The target is an alpha-L-arabinofuranosidase C-terminal domain-containing protein.

Target sequence: MQSARFGDVSAVNAVVTTDDDGTSVFFVNRSVSDAAELVIDLRELDAASLAVVESWMITDADYRVANPDRVRQQSLEVIRQGDELRVSLPAVSWAVIRLTA

Starting binder sequence: SRKYFIPLHKPSPAELASLNVRIERDDDGSLTLELDDSNDDEIIYQIDFDKDTDDKEVLRKLFDFIDDLVEYFSGNVSIREEN

In silico complex, binder last:
């Protein structure tokens, strides 16, 4: 119980960075067992004109054992609903979404 | 799966003026990430992975990178679990 539940509570973290090239949002899901469904609220970023221009993830999967030519960076589907973005992060993953005006 | 609501907050003008995150990735899976402080013309944090770097090491260092960014950019994200 300790590792699964405590890991899940502290397992998801995020940070936003902004520079001259745009805005990056980074996410982690440290859970070893649970996917994380994220609803990302863009309203404070003056977000109606922001577009997702890049999204990808790295996850702890045996992807190279099954397919040794597969690169570690994998596609991340991002669903935009108005001022919200929705993503699903698998267990043990790191992801980035880039936004630009 | 577990559900999280994550409001993003606008970075302060000081953060906008001085700090940059640069990400370079290649088709072969190599990756460079940098956090730069343009006021001091200094790289604060940098990691590099080539295509052969062990995937567990990559993820562990990427998790550490996020922890470092969260400390540096404290307060620009809130996270709420919705269960």
């Amino acid at each position: 119980m300790q590792s699964a539940r405590f890991g899940d509570v502290s397992a998801v973290n995020a940070v936003v960075t902004t520079d001259d090239d745009g805005t990056s949002v980074f996410f982690v899901n440290r859970s070893v067992s649970d996917a994380a469904e994220l609803v990302i609220d863009l309203r404070e970023l003056d977000a109606a004109s922001l577009a997702v221009v890049e999204s990808w993830m790295i996850t702890d999967a045996d992807y190279r054992v099954a397919n040794p030519d597969r690169v570690r960076q994998q596609s991340l589907e991002v669903i935009r609903q108005g001022d919200e973005l929705r993503v699903s992060l698998p267990a043990v993953s790191w992801a980035v979404i880039r936004l630009t005006a | 799966s577990r559900k999280y609501f994550i409001p993003l907050h606008k970075p302060s003008p000081a953060e906008l003026a001085s700090l940059n995150v640069r990400i370079e990735r290649d088709d072969d899976g190599s990756l460079t990430l940098e956090l730069d402080d343009s006021n001091d013309d200094e790289i604060i944090y940098q990691i590099d992975f080539d295509k052969d770097t062990d995937d567990k090491e990559v993820l562990r260092k990427l998790f550490d990178f996020i922890d470092d960014l969260v400390e540096y950019f404290s307060g620009n994200v809130s996270i709420r679990e919705e269960n």

All structures, and all judgments of whether a substitution strengthens, weakens or preserves binding, are computed rather than measured.

For the binder variant Asp28→Pro, Leu62→Phe and Phe73→Asn, the model predicts greatly impaired binding. In helix 2, Phe62 keeps its hold on target Trp94 and adds target Ile58. Loop residue Asn73 trades packing against target Thr17 for a hydrogen bond to the backbone of target Val16. Beside the new proline, binder Gly29 loses its hydrogen bonds to target Arg72 and Gln73. The starting design remains the incumbent, the best design so far.

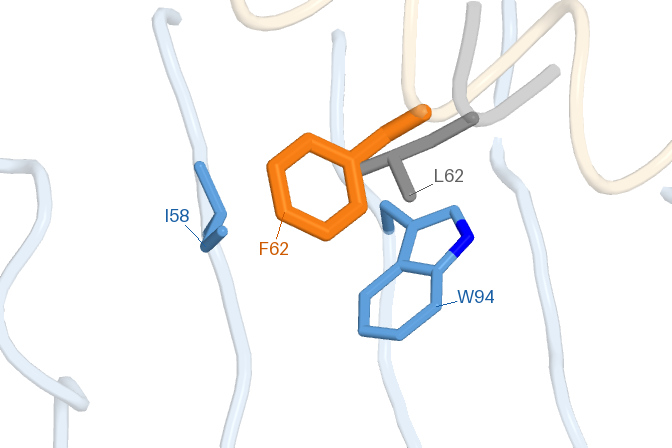
Leu62→Phe, with the old side chain gray, the new one orange, and target Ile58 and Trp94 blue. Each close-up shows one of several predicted models, with close polar atoms joined by dashes; the discussion ignores those that don't recur across predictions.

With Arg2→Thr and Leu8→Met, the binder is predicted to grip the target far worse. Thr2 preserves the backbone pairing of strand 1 but, being uncharged, cannot form the salt bridge to target Asp34. In the following loop, Met8 occupies the same hydrophobic patch as leucine but misses target Leu42. Either loss could contribute.

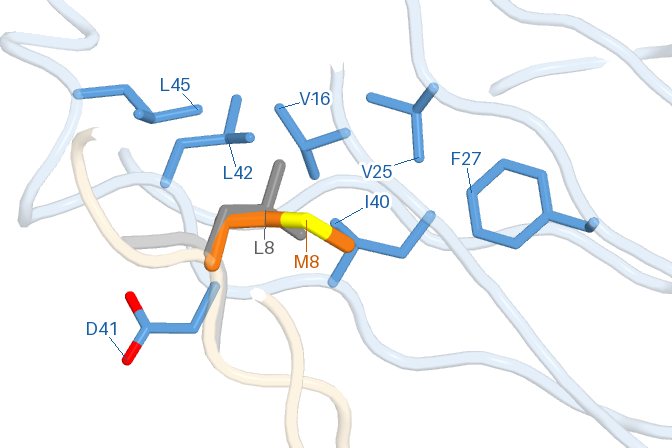
Leu8→Met among target Val16, Val25, Ile40, Leu42 and Leu45.

The variant Arg25→Gly and Leu62→Tyr has lower predicted affinity than the incumbent. Glycine strips strand 2 of a salt bridge to target Glu54 and of packing against target Trp56. Tyr62 retains target Trp94 and reaches target Ile58, apparently without compensating.

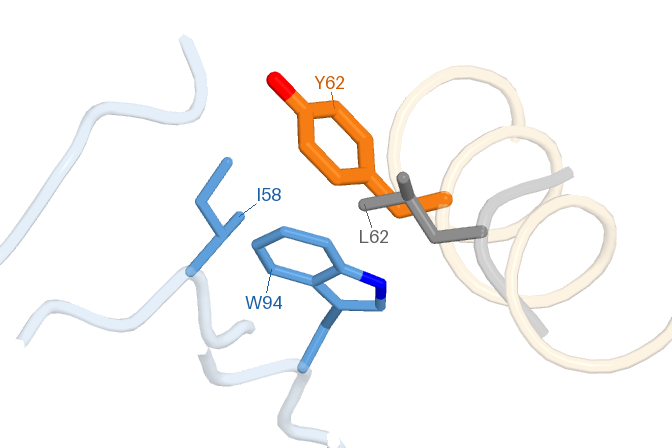
Leu62→Tyr beside target Ile58 and Trp94.

Ile6→Val with Ser38→Arg is expected to leave the binder better able to bind. Val6 keeps the backbone hydrogen bonds of strand 1 and its contact with target Leu38, while exchanging target Phe27 for Ile40. Loop position 38, previously without a lasting partner, forms a salt bridge to target Asp20. That charge pair may explain the gain, though neither substitution is tested alone. Both enter the new incumbent.

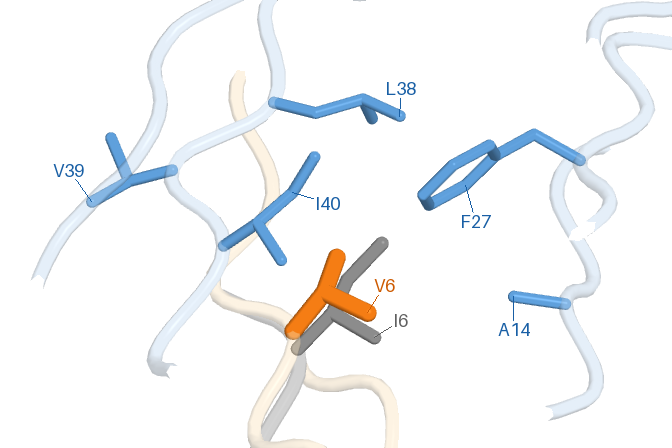
Ile6→Val near target Phe27, Leu38 and Ile40.

For Asp27→Val, Leu62→Glu and Phe73→Tyr, the computed verdict is a large loss. Glu62 hydrogen-bonds to target Trp94, but places a charge against that ring and target Ile58, probably at a cost in desolvation. Tyr73 loses target Thr17, and the binder shifts on the target.

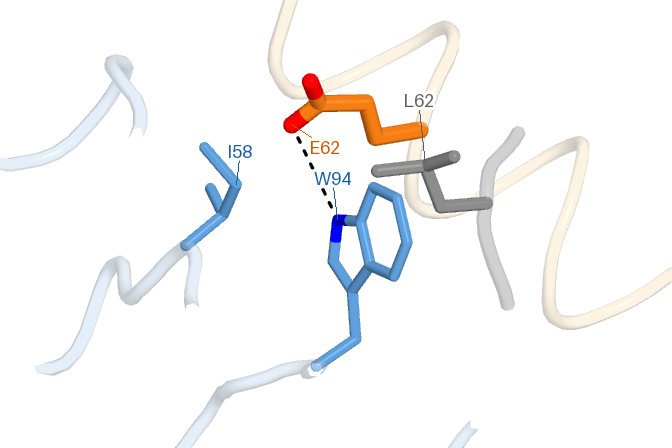
Leu62→Glu beside target Ile58 and Trp94.

Modelling Arg2→Lys with Phe5→Tyr indicates impaired binding. In strand 1, Tyr5 gains hydrogen bonds to target Asp41 and Arg43 but leaves target Val39. Lys2, although still positive, loses the salt bridge to target Asp34 and the backbone pairing with target Ala35, suggesting that charge alone is insufficient here.

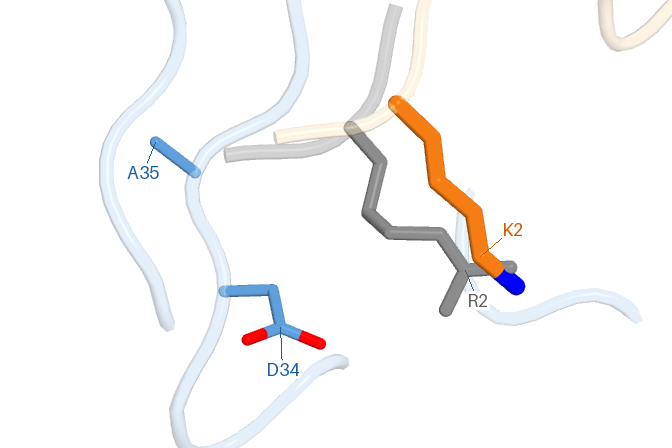
Arg2→Lys near target Asp34 and Ala35.

With Phe5→Met, Val21→Ile and Ser30→Ala, the modelled grip is much weaker. Met5 loses target Asp41, and Ala30 gives up a marginal contact with target Gln73. In strand 2, Ile21 keeps target Phe26 but loses packing with target Thr17 and backbone pairing with target Thr18. The binder shifts, perhaps because the larger side chain fits poorly.

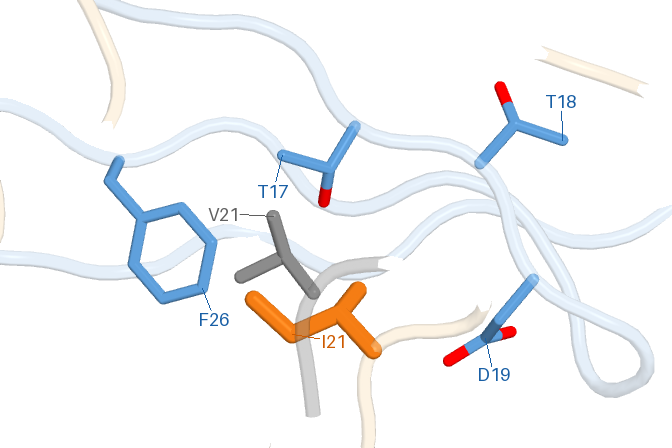
Val21→Ile near target Thr17, Thr18 and Phe26.

Predicted affinity for the variant Thr53→Met and Leu59→Met is lower than the incumbent's. Loop position 53 loses its backbone hydrogen bond to target Arg72. In helix 2, Met59 exchanges target Asp60 for Val92 and Ser93, while binder Asp55 comes close to target Asp60, where like charges may repel.

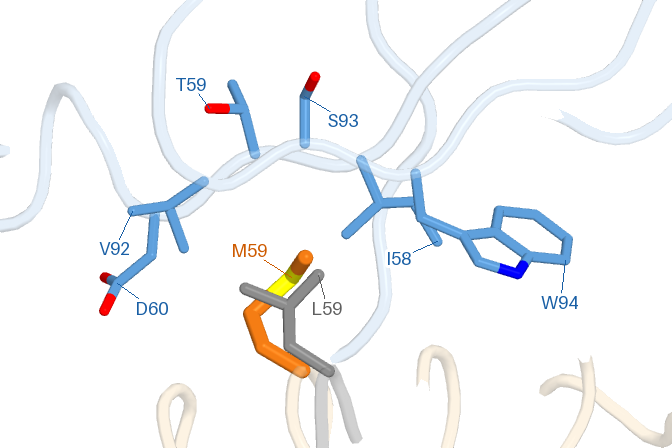
Leu59→Met among target Ile58, Thr59, Asp60, Val92 and Ser93.

Leu8→Ile with Leu62→Met is expected to leave the binder less able to bind. Met62 adds target Ile58 and a backbone hydrogen bond to target Trp94, but Ile8 no longer reaches target Val25. Isoleucine branches closer to the backbone than leucine and may fill this hydrophobic patch less well.

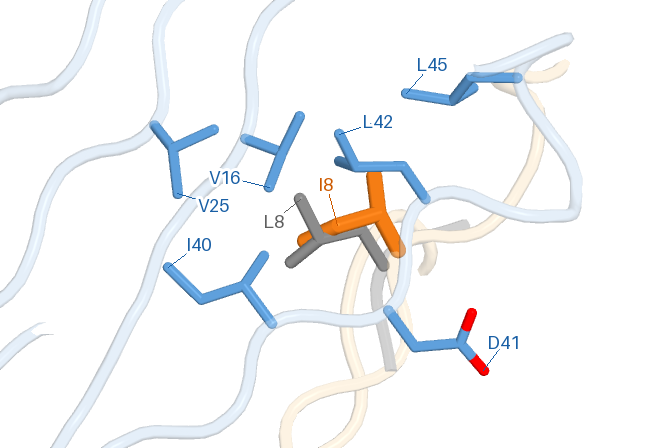
Leu8→Ile among target Val16, Val25, Ile40 and Leu45.

The computed verdict on Arg25→Asn, Leu62→Asn and Asn76→Phe is a heavy loss. The short Asn25 only grazes target Glu54 and leaves target Trp56, while Asn62 leaves target Trp94. Loop residue Phe76 lacks the amide that could hydrogen-bond to the backbone of target Val16, and finds no stable contact. The binder also shifts.

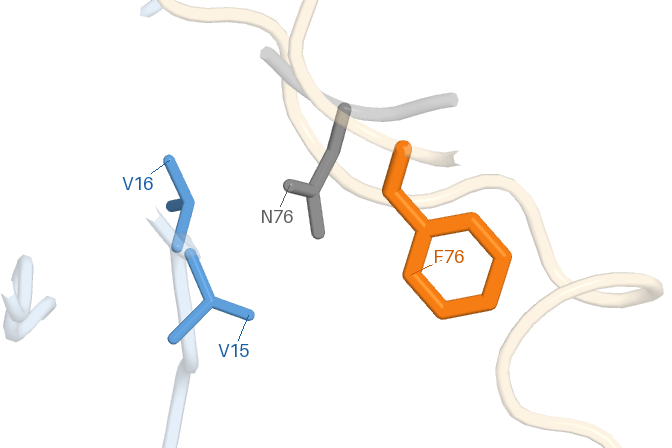
Asn76→Phe near target Val15 and Val16.

For Ser1→Trp, Leu8→Met and Val77→Ile, the model predicts severely impaired binding. In the incumbent, Ser1 lies against target Ala35 and Glu37, Leu8 fills its hydrophobic patch, and loop residue Val77 covers target Ala14 and Val15. The variant cannot be placed reliably, so its contacts offer no explanation.

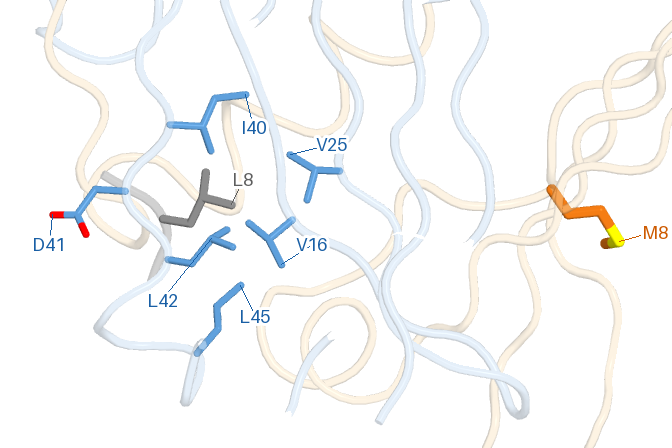
Leu8→Met, with the variant superimposed on the incumbent's pose, near target Val16, Val25, Ile40 and Leu45.

With Val6→Lys and Arg22→Lys, the binder is predicted to hold the target far less well. Arg22 only brushes target Asp19, whereas Val6 sits against target Leu38 and Ile40 and pairs with the backbone of target Val39 and Asp41. Neither lysine keeps a contact, and the binder docks differently. A charge in the hydrophobic site at position 6 is the likelier cause.

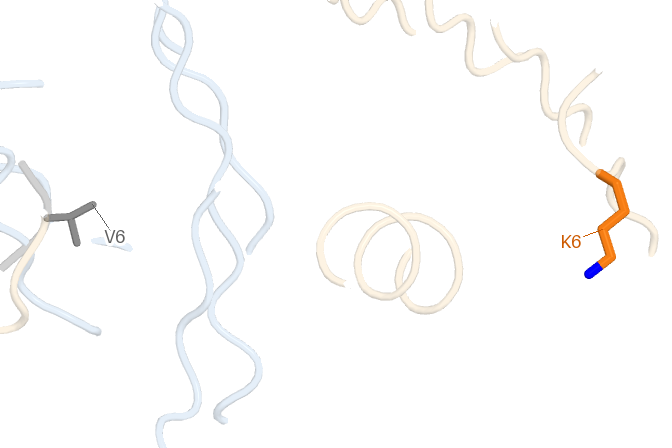
Val6→Lys, with the old binder superimposed on the new pose and no target residue near enough to draw.

The variant Lys3→Arg, Phe5→Trp and Lys51→Glu has predicted affinity similar to the incumbent's. Trp5 extends its packing to target Glu84, and loop residue Glu51 makes a backbone hydrogen bond to target Arg64. Arg3, however, approaches the positive target Arg86. These effects may cancel, and the incumbent stays.

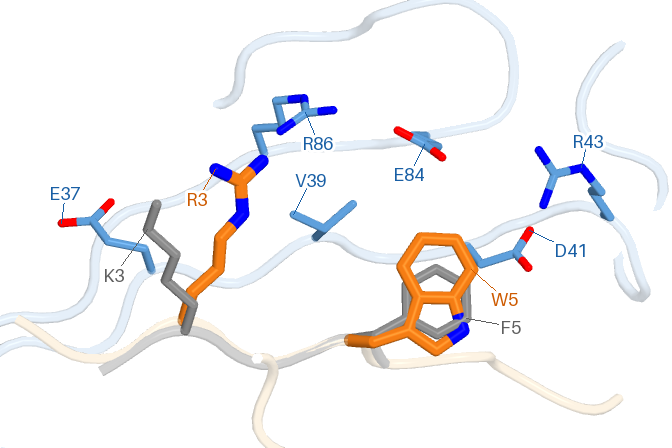
Phe5→Trp and Lys3→Arg near target Glu37, Val39, Asp41, Glu84 and Arg86.

Together, Phe5→Arg, Asp55→Asn and Val70→Ile are expected to make the binder better able to bind. Arg5 replaces aromatic packing with salt bridges to target Asp41 and Glu84, complementing their negative charge. In helix 2, Asn55 trades a salt bridge with target Arg72 for a hydrogen bond, bonds to the backbone of target Thr59 and rests against target Tyr63. The larger Ile70 turns glancing contacts into packing with target Asn13 and Val15.

Binder Asp52 and Lys56 also gain salt bridges to target Arg64 and Asp60, respectively, although binder Arg25 loses its bridge to target Glu54. The credit cannot be divided, and all three substitutions pass into the incumbent.

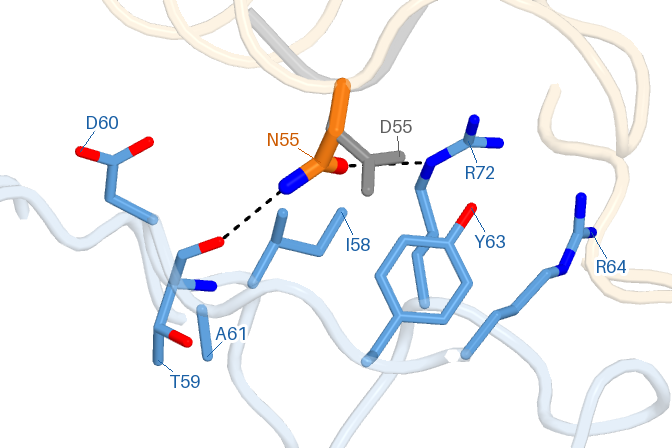
Asp55→Asn among target Thr59, Asp60, Tyr63, Arg64 and Arg72.

For Pro7→Arg, Asp28→Glu and Leu59→Tyr, the computed verdict is a large loss. Arg7, in strand 1, pairs with target Asp41 but nears the positive target Arg43, and Glu28 makes no lasting contact. Tyr59 gains packing with target Thr59, Tyr63 and Val92. Yet the binder shifts and its Val21 loses backbone pairing with target Thr18, so local gains may come at the expense of overall fit.

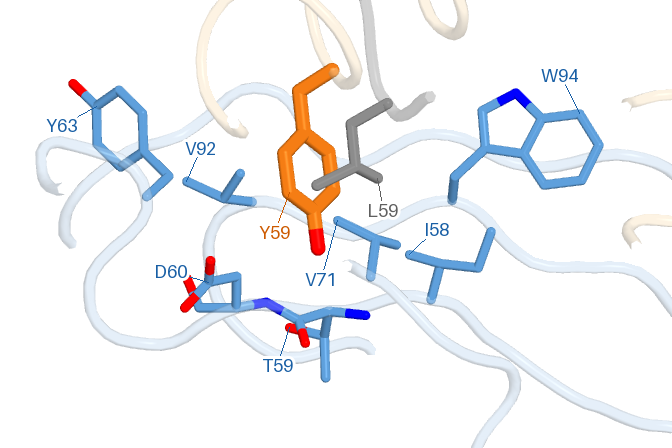
Leu59→Tyr among target Ile58, Thr59, Asp60, Tyr63 and Val92.

Modelling Lys10→Ser, Asn20→His and Phe63→Glu indicates greatly impaired binding. In helix 2, Phe63 nests among target Val28, Arg30, Val92, Ser93 and Trp94; glutamate retains only target Arg30, probably leaving a largely hydrophobic site unfilled. Ser10 trades target Leu45 for a hydrogen bond to the backbone of target Glu44, His20 loses target Asp19 and Asp20, and the binder shifts.

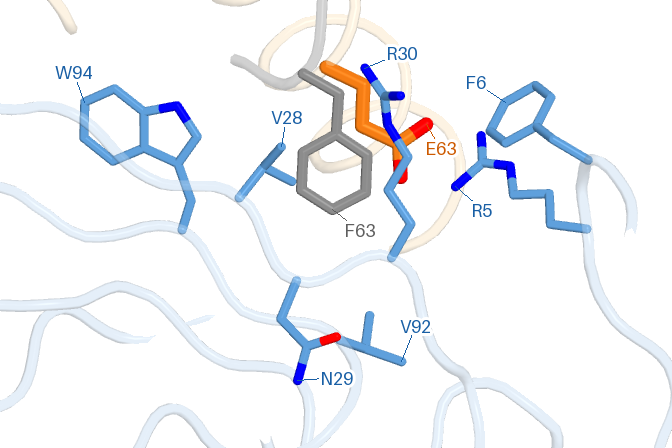
Phe63→Glu near target Val28, Arg30, Val92 and Trp94.

With Lys3→Tyr and Arg25→Tyr, the predicted grip is far weaker. The local contacts do not explain this: Tyr3 rests against target Glu37, and Tyr25 keeps target Trp56 and Gln73. The cost may lie elsewhere, since binder Arg2 loses its salt bridge to target Asp34 and binder Val21 its pairing with target Thr18.

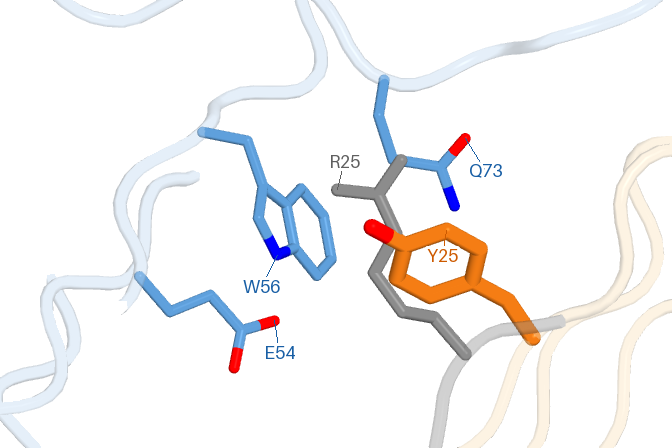
Arg25→Tyr near target Glu54, Trp56 and Gln73.

The best design carries Phe5→Arg, Ile6→Val, Ser38→Arg, Asp55→Asn and Val70→Ile. It is predicted to bind far better than the starting design, with a confidently modelled interface.

Final binder sequence: SRKYRVPLHKPSPAELASLNVRIERDDDGSLTLELDDRNDDEIIYQIDFDKDTDNKEVLRKLFDFIDDLIEYFSGNVSIREEN

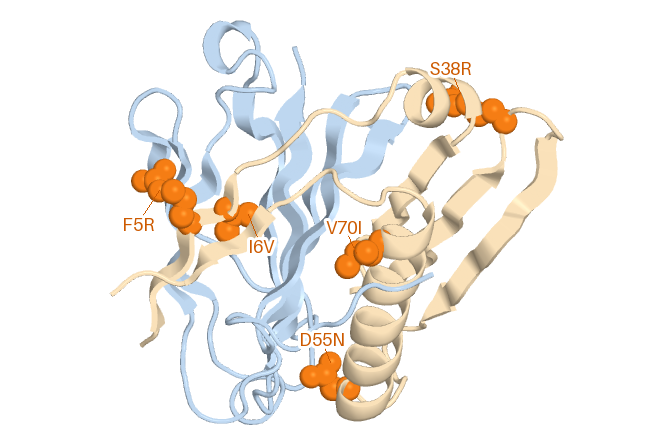
The final complex, with the target pale blue, the binder pale orange and the substituted side chains as orange spheres.

The predictions favor a binder whose first strand pairs with the target backbone from Ala35 to Asp41, with a compact hydrophobic residue at binder position 6 and leucine at 8. Binder Val21, Leu62, Phe63, Ile66, Ile70 and Phe73 supply nonpolar cover for the surface around target Val15, Phe26, Val28 and Trp94. Around this core, the favored design has arginines at 2, 5 and 38 facing target carboxylates, Arg25 against target Trp56, and neutral hydrogen-bonding amides at 55 and 76.

Because substitutions are tested in groups, the cautions are inferences. The predictions argue against charges at binder positions 6, 62 and 63, against replacing the leucines at 8, 59 and 62 even with other hydrophobic residues, and against extra contacts bought by disturbing backbone pairing.